Minibinder design against the phosphocarrier protein HPr

A histidine in a surface loop, the residue on which HPr carries its phosphoryl group, lay at the edge of the site addressed here. The target was HPr from Bacillota, and the binder was a helical minibinder of 88 residues. All structures and outcomes below were computed, and none came from a binding experiment.

Target sequence: MQKLTYKVKKMVGIHARPASALAQFARMYQSDIKLYCQNRCANAKRMVEIMELSIHKDEEILFEICGEDECRVVKALQQYCHSYL

Starting binder sequence: NLSRRERLSLLVKEFFKKDLEELAKVERAKSKKAIKRFKRMLEEEYLEFEEFIEFFDEDIKKELEEIADEFMREILEKLRKVAKEIEQ

Co-folded model of the target and the binder:
């Protein structure tokens, strides 16, 4: 299992479009990916669950990644967060 | 005389008309399975919406995205209320 924390920097937080984009990105990988904010959990491959977290700018999020490609996923998510979140 | 924003809001509502009909069924059934199935359907419909709005100029596309986000948030709030009722 790999873990990644990140502080959201983009001003609007994770609205429908960013949630859809993140879910589509996550679906490219075999690993299970869980996203946490304020101890609430979402499947990161499901945009509606991501939206339900109501993530805003400056909130800390945690990814838990588990699967055969988990090491590749954590690296990809680090870059994704830096570029898009 | 409808403003552009009002016309675009009607377009979004029409695009998601079936989802609104299904939401009403979910609100009556009050089951976790119905909520889960609806969330999956809504996600799929939103992906189709993203393809649909690619036909518009960038300023209209951005406005449609904002309207759809507001619409999605309203739906999710109604689902949260249903889920809370089930827990009670």

The starting binder met the target with its second and third helices. On the target, His15 and Arg46 sat in loops, while helices presented Ala16, Arg17, Ser20, Gln24, Arg27, the hydrophobic Met47, Val48 and Met51, and the acidic Glu52. A script chose the mutations, all of them in the binder. Each candidate was made from and compared with the template, the best design up to that point.

1. Arg40Gln/Met72Trp was strongly disfavored by the calculation. The candidate had no reliable binding pose. In the template, Arg40 on helix 2 had rested against the target's Arg46 despite their like charges, and Met72 on helix 3 had packed against the target's Met51. Glutamine should have eased the repulsion, so the bulky indole of tryptophan was a plausible culprit, but the two mutations were not separated.

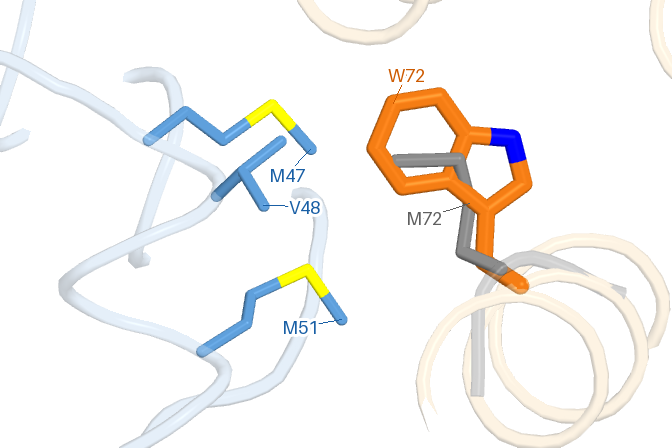
Met72Trp near the target's Met47, Val48 and Met51, with the old side chain in gray, the new one in orange and target residues in blue. Dashes in these pictures mark polar contacts in a single prediction; some don't hold up in repeat predictions, and the text doesn't count them.

2. Lys39Ser/Glu65Leu was also heavily disfavored. Lys39 on helix 2 had lain against the target's Val48 and formed a salt bridge with its Glu52, while Glu65 on helix 3 had paired with the target's Arg17. Neither serine nor leucine could supply those charges, and the complex could no longer be modelled with confidence. Either loss might have been responsible.

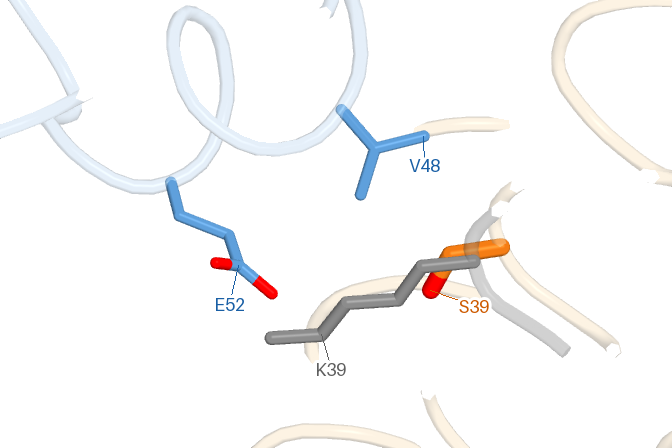
Lys39Ser beside the target's Val48 and Glu52.

3. The calculation favored Ser9Lys/Asp19Glu, which became the template. Both positions were on helix 1 and had no lasting contact with the target before or after. Elsewhere, the binder's Leu42 came to pack against the target's Val48, and its Glu43 lost a salt bridge to the target's Arg27. Lysine and glutamate suit a helix better than serine and aspartate, so the benefit may have come indirectly through the fold.

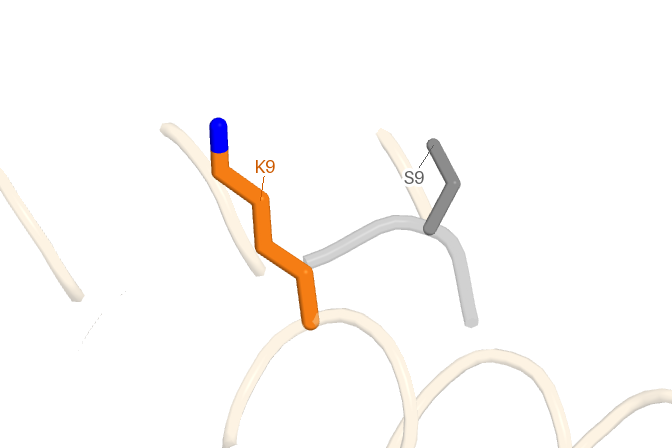
Ser9Lys, with the old binder laid onto the new pose and no target residue close enough to draw.

4. Lys39Arg was disfavored by a wide margin. Arginine kept the packing against the target's Val48 and the salt bridge to Glu52, and it also lay against Glu52, so the contacts did not explain the result. Since this was the only mutation, positive charge alone was evidently not enough at position 39.

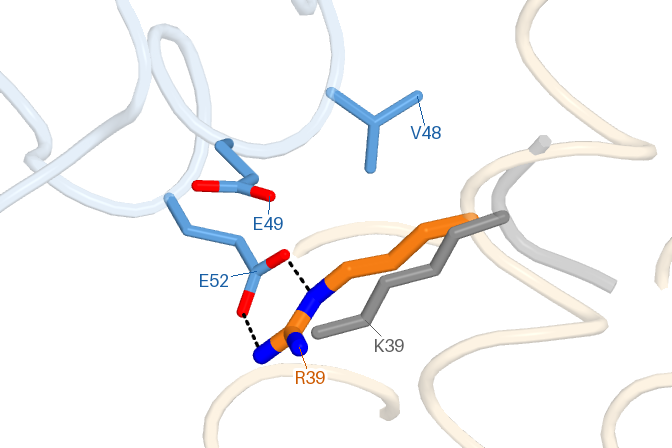
Lys39Arg with the target's Val48, Glu49 and Glu52.

5. For Lys17Gly/Glu50Arg, the calculation was strongly unfavorable. No dependable pose emerged. Glu50 on helix 2 had formed a salt bridge with the target's Arg17 and hydrogen bonds with its Ser20 and Gln24, and an arginine there would have set one positive charge against another. The binder's Lys17 had made no sustained target contact, but glycine could have weakened helix 1, which left two possible causes.

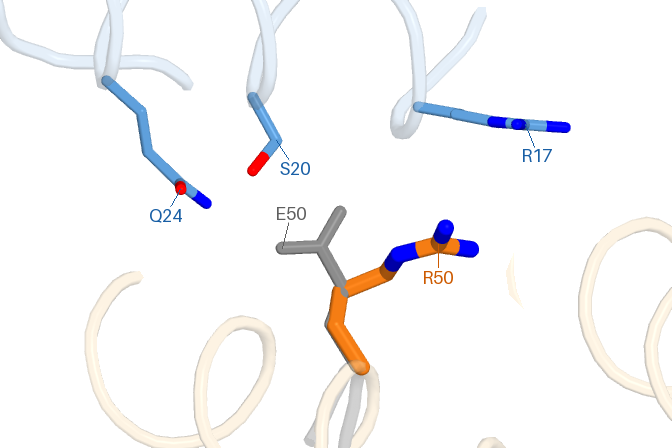
Glu50Arg facing the target's Arg17, Ser20 and Gln24.

6. Arg73Tyr/Leu76Met was neither favored nor disfavored, and the template was kept. Position 73 on helix 3 only grazed the target's Ile14 with either side chain. Leu76 had packed against the target's Met51, and the longer methionine reached Val48 and Glu52 as well. The binder's Met72 gained contact with the target's Ala16, and its Arg80 hydrogen-bonded to Ser54 and the Met51 backbone. Its Asp69, however, lost hydrogen bonds to the target's His15 and the Ala16 backbone, so gains and losses may have cancelled.

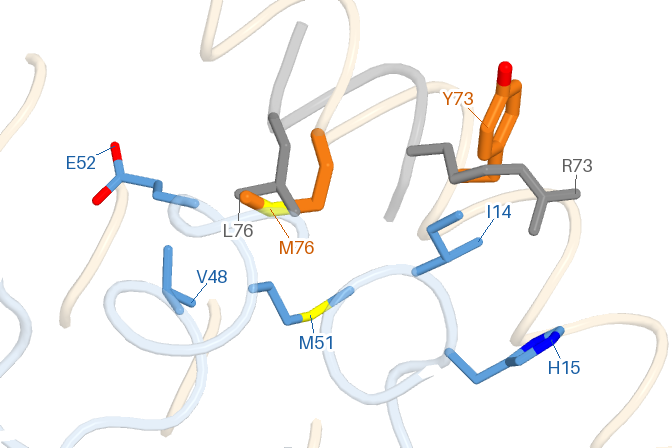
Leu76Met and Arg73Tyr with the target's Ile14, His15, Val48, Met51 and Glu52.

7. Leu47Tyr/Leu76Arg was sharply disfavored. The prediction settled on no credible pose. Leu47 on helix 2 had packed against the target's Gln24, and Leu76 against its Met51. Arginine would have brought a charge onto a hydrophobic patch where methionine had been tolerated, and tyrosine may have been too large beside Gln24. Their separate effects were unknown.

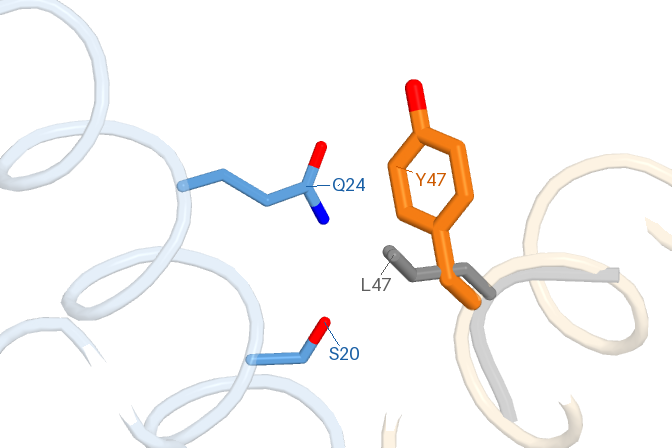
Leu47Tyr near the target's Ser20 and Gln24, with the variant laid onto the earlier design's pose.

8. The calculation disfavored Glu43Asp/Glu65Gln. Glu43 on helix 2 had hydrogen-bonded to the backbone of the target's Met47 and Val48, packed against both and against Arg46, and formed a salt bridge with Arg46. The shorter aspartate kept the backbone bonds but lost the salt bridge and the packing on Val48. Neutral Gln65 only brushed the target's Arg17, and the binder's Asp69 again lost its hydrogen bonds to His15 and Ala16. A new salt bridge from the binder's Glu44 to the target's Arg27, and closer packing of Lys39 on Glu52, apparently did not compensate.

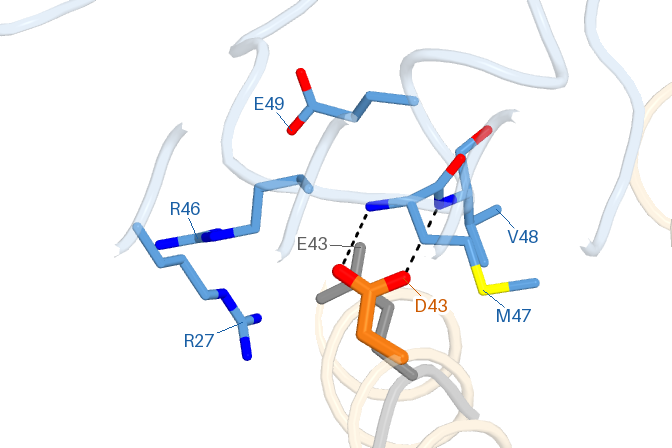
Glu43Asp with the target's Arg27, Arg46, Met47, Val48 and Glu49.

9. Lys39Tyr/Glu44Asp proved strongly disfavored. The binder could not be placed reliably on the target. Glu44 on helix 2 had made no persistent contact in the template, whereas Lys39 had both covered the target's Val48 and paired with its Glu52. Losing the lysine was the likelier cause, in line with the earlier replacements there, although aspartate might also have destabilized the helix.

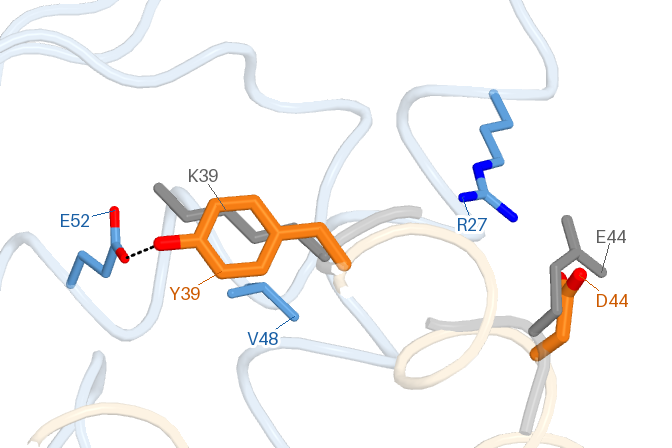
Lys39Tyr and Glu44Asp with the target's Arg27, Val48 and Glu52.

10. Glu6Arg was favored by the calculation and was carried forward. Neither side chain at this helix 1 position stayed in contact with the target, so the interface offered no explanation. The charge reversal may have acted on the binder's own fold or on its overall electrostatics.

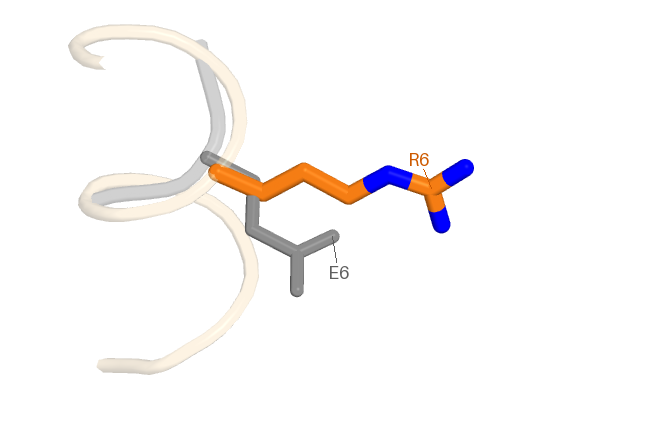
Glu6Arg, with no target residue close enough to draw.

11. Glu50Phe/Met72Ile came out favored, and both mutations entered the template. Glu50 had been hydrogen-bonding to the target's Ser20 and Gln24, and phenylalanine instead packed against Ala16, Arg17 and Ser20. An aromatic ring can cover small side chains and lie along an arginine, which may have been worth more than exposed hydrogen bonds. Ile72 kept the contact with the target's Met51. Meanwhile, the binder's Glu44 paired with Arg27, its Glu65 packed against Arg17, and its Tyr46 drew away from Ser20. This candidate alone could not divide the credit.

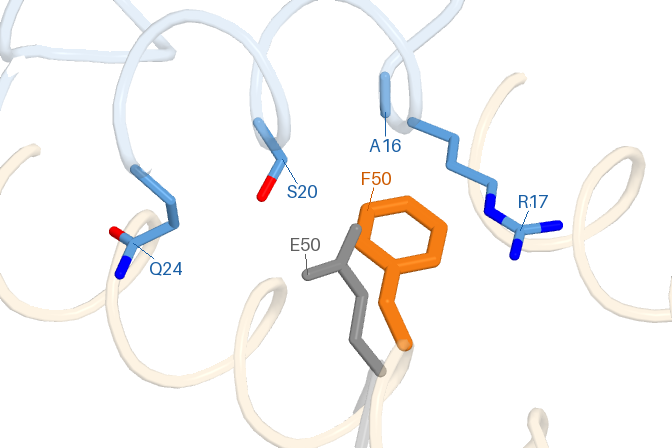
Glu50Phe with the target's Ala16, Arg17, Ser20 and Gln24.

12. Glu44Asn/Tyr46Phe was disfavored. Asparagine gave up the salt bridge to the target's Arg27. Tyr46 on helix 2 had packed against the target's Ala16 and Met47, while phenylalanine met Met47 and Val48. The neighbors shifted too: the binder's Glu43 lost its salt bridge to Arg46 and moved close to the target's like-charged Glu49, bonding to its backbone, and Lys39 came off Val48. The cost could have come from either mutation or from this wider rearrangement.

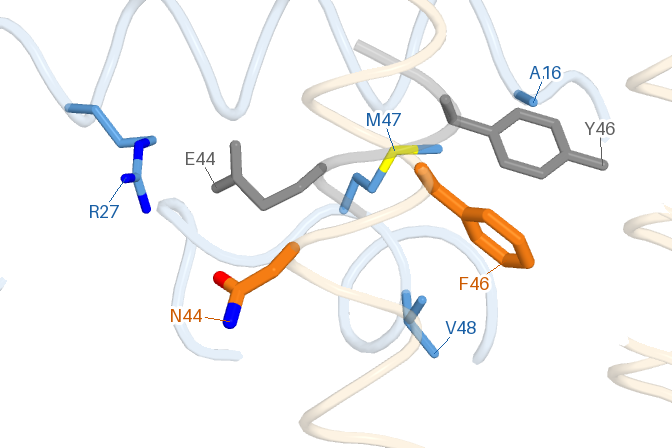
Tyr46Phe and Glu44Asn with the target's Ala16, Arg27, Met47 and Val48.

13. The calculation strongly disfavored Lys39Asn/Glu43Val. It found no trustworthy pose. Asparagine lacked the length and charge with which Lys39 had engaged the target's Val48 and Glu52. The valine side chain could neither pair with the target's Arg46 nor accept hydrogen bonds from the backbone of Met47 and Val48, as Glu43 had. Two neighboring anchors were thus removed at once, and either may have mattered.

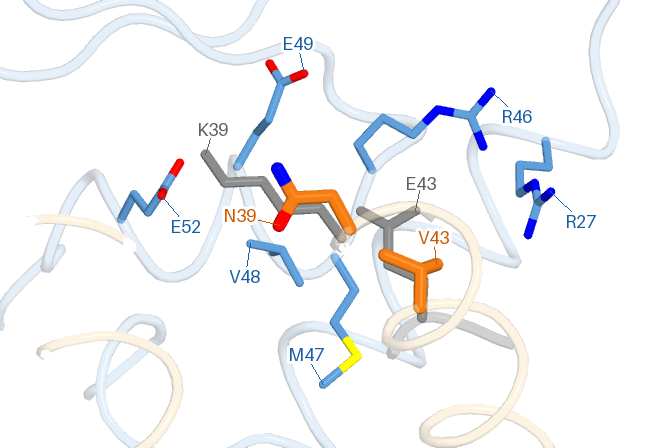
Glu43Val and Lys39Asn near the target's Arg27, Arg46, Met47, Val48, Glu49 and Glu52, with the variant laid onto the earlier design's pose.

14. Leu47Glu/Ile53Val was favored and replaced the template. Glu47 kept leucine's packing against the target's Gln24 and added a salt bridge to Arg27, which the binder's Glu44 relinquished. An acid plausibly suited this polar, positively charged spot better than leucine. Val53 on helix 2 made only glancing contact with the target's Arg17, and the binder's Arg73 now packed against Ile14. Glu47 was the more obvious contributor, but it was not tested alone.

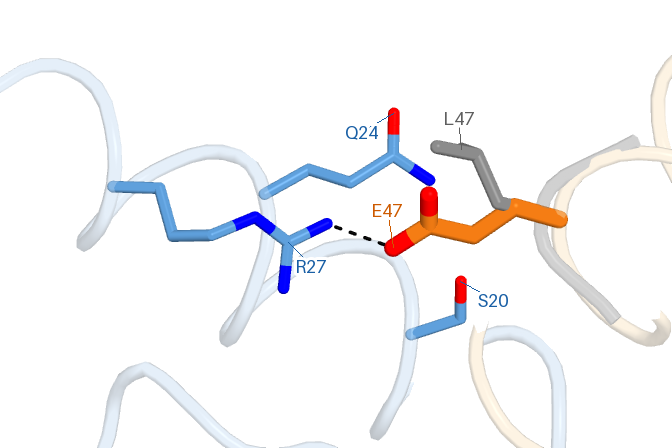
Leu47Glu with the target's Ser20, Gln24 and Arg27.

15. On its own, Glu65Lys was heavily disfavored. Glu65 had packed against the target's Arg17 and formed a salt bridge with it, and with lysine there the predicted pose became unreliable. Turning attraction into repulsion was the natural explanation. It agreed with the setbacks of the candidates that had carried neutral leucine or glutamine at this position.

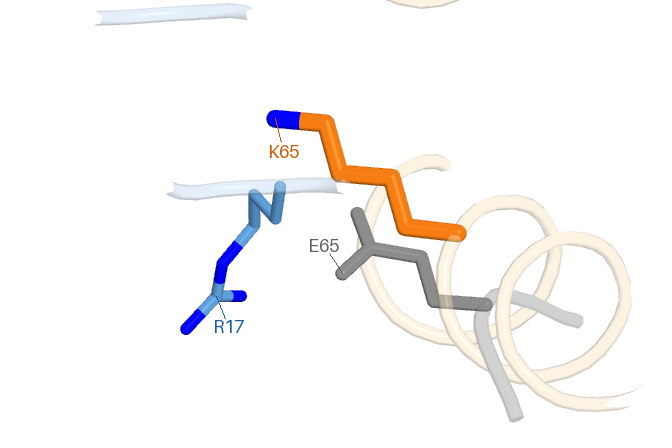
Glu65Lys opposite the target's Arg17.

16. Phe50Glu, a return to the starting residue, was disfavored by the calculation. Glutamate regained the salt bridge to the target's Arg17 and the hydrogen bonds to Ser20 and Gln24, and the binder's Tyr46 moved onto Arg17 and Ser20. However, the ring's packing on Ala16 and Ser20 was gone, and Glu65 no longer packed against Arg17. This single mutation isolated the preference for phenylalanine, and suggested that covering this surface mattered more than the polar bonds.

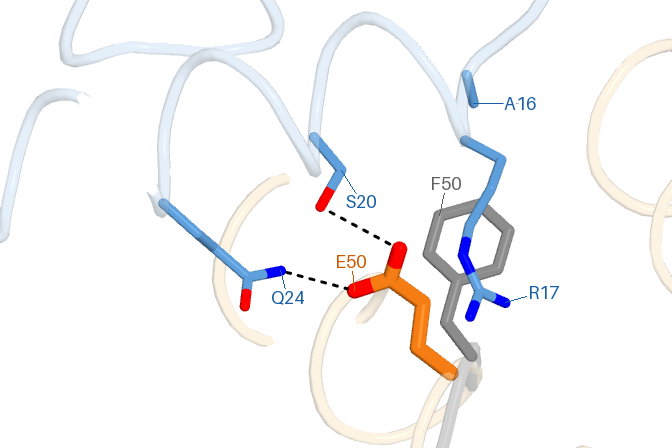
Phe50Glu with the target's Ala16, Arg17, Ser20 and Gln24.

The best design was candidate 14, which carried Glu6Arg/Ser9Lys/Asp19Glu/Leu47Glu/Glu50Phe/Ile53Val/Met72Ile. The calculation favored it strongly over the starting binder and modelled its interface with confidence.

Final binder sequence: NLSRRRRLKLLVKEFFKKELEELAKVERAKSKKAIKRFKRMLEEEYEEFFEFVEFFDEDIKKELEEIADEFIREILEKLRKVAKEIEQ

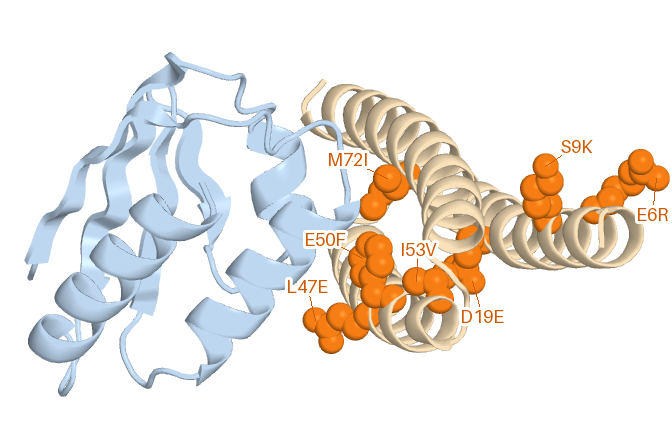
The final complex, with the target in pale blue, the binder in pale orange and the side chains that differ from the start as orange spheres.

Overall, the predictions favored a binder that met the target's arginines with acids and covered its nonpolar surface with well-fitted side chains. At the target's Arg17, they favored Glu65 as a charge partner, joined by Glu54 in the final model, and the ring of Phe50 across Ala16, Arg17 and Ser20. Glu47 faced the target's Gln24 and Arg27, and Asp69 hydrogen-bonded to its His15 and the Ala16 backbone, though neither residue was varied alone.

Around the target's Met47, Val48 and Met51, the favored designs kept Glu43 bonded to the backbone and Lys39 reaching past Val48 to Glu52. Leu42 and Tyr46 added packing, and medium-sized hydrophobic residues at binder positions 72 and 76 covered Met51. Mutations on helix 1 also improved predicted binding without touching the target.

The clearest things to avoid, according to the predictions, were replacing Lys39, even with arginine, and putting a positive charge at position 65. Evidence from paired mutations also argued against shortening or neutralizing Glu43, against arginine at 50 or 76, and against large aromatic residues at 47 or 72.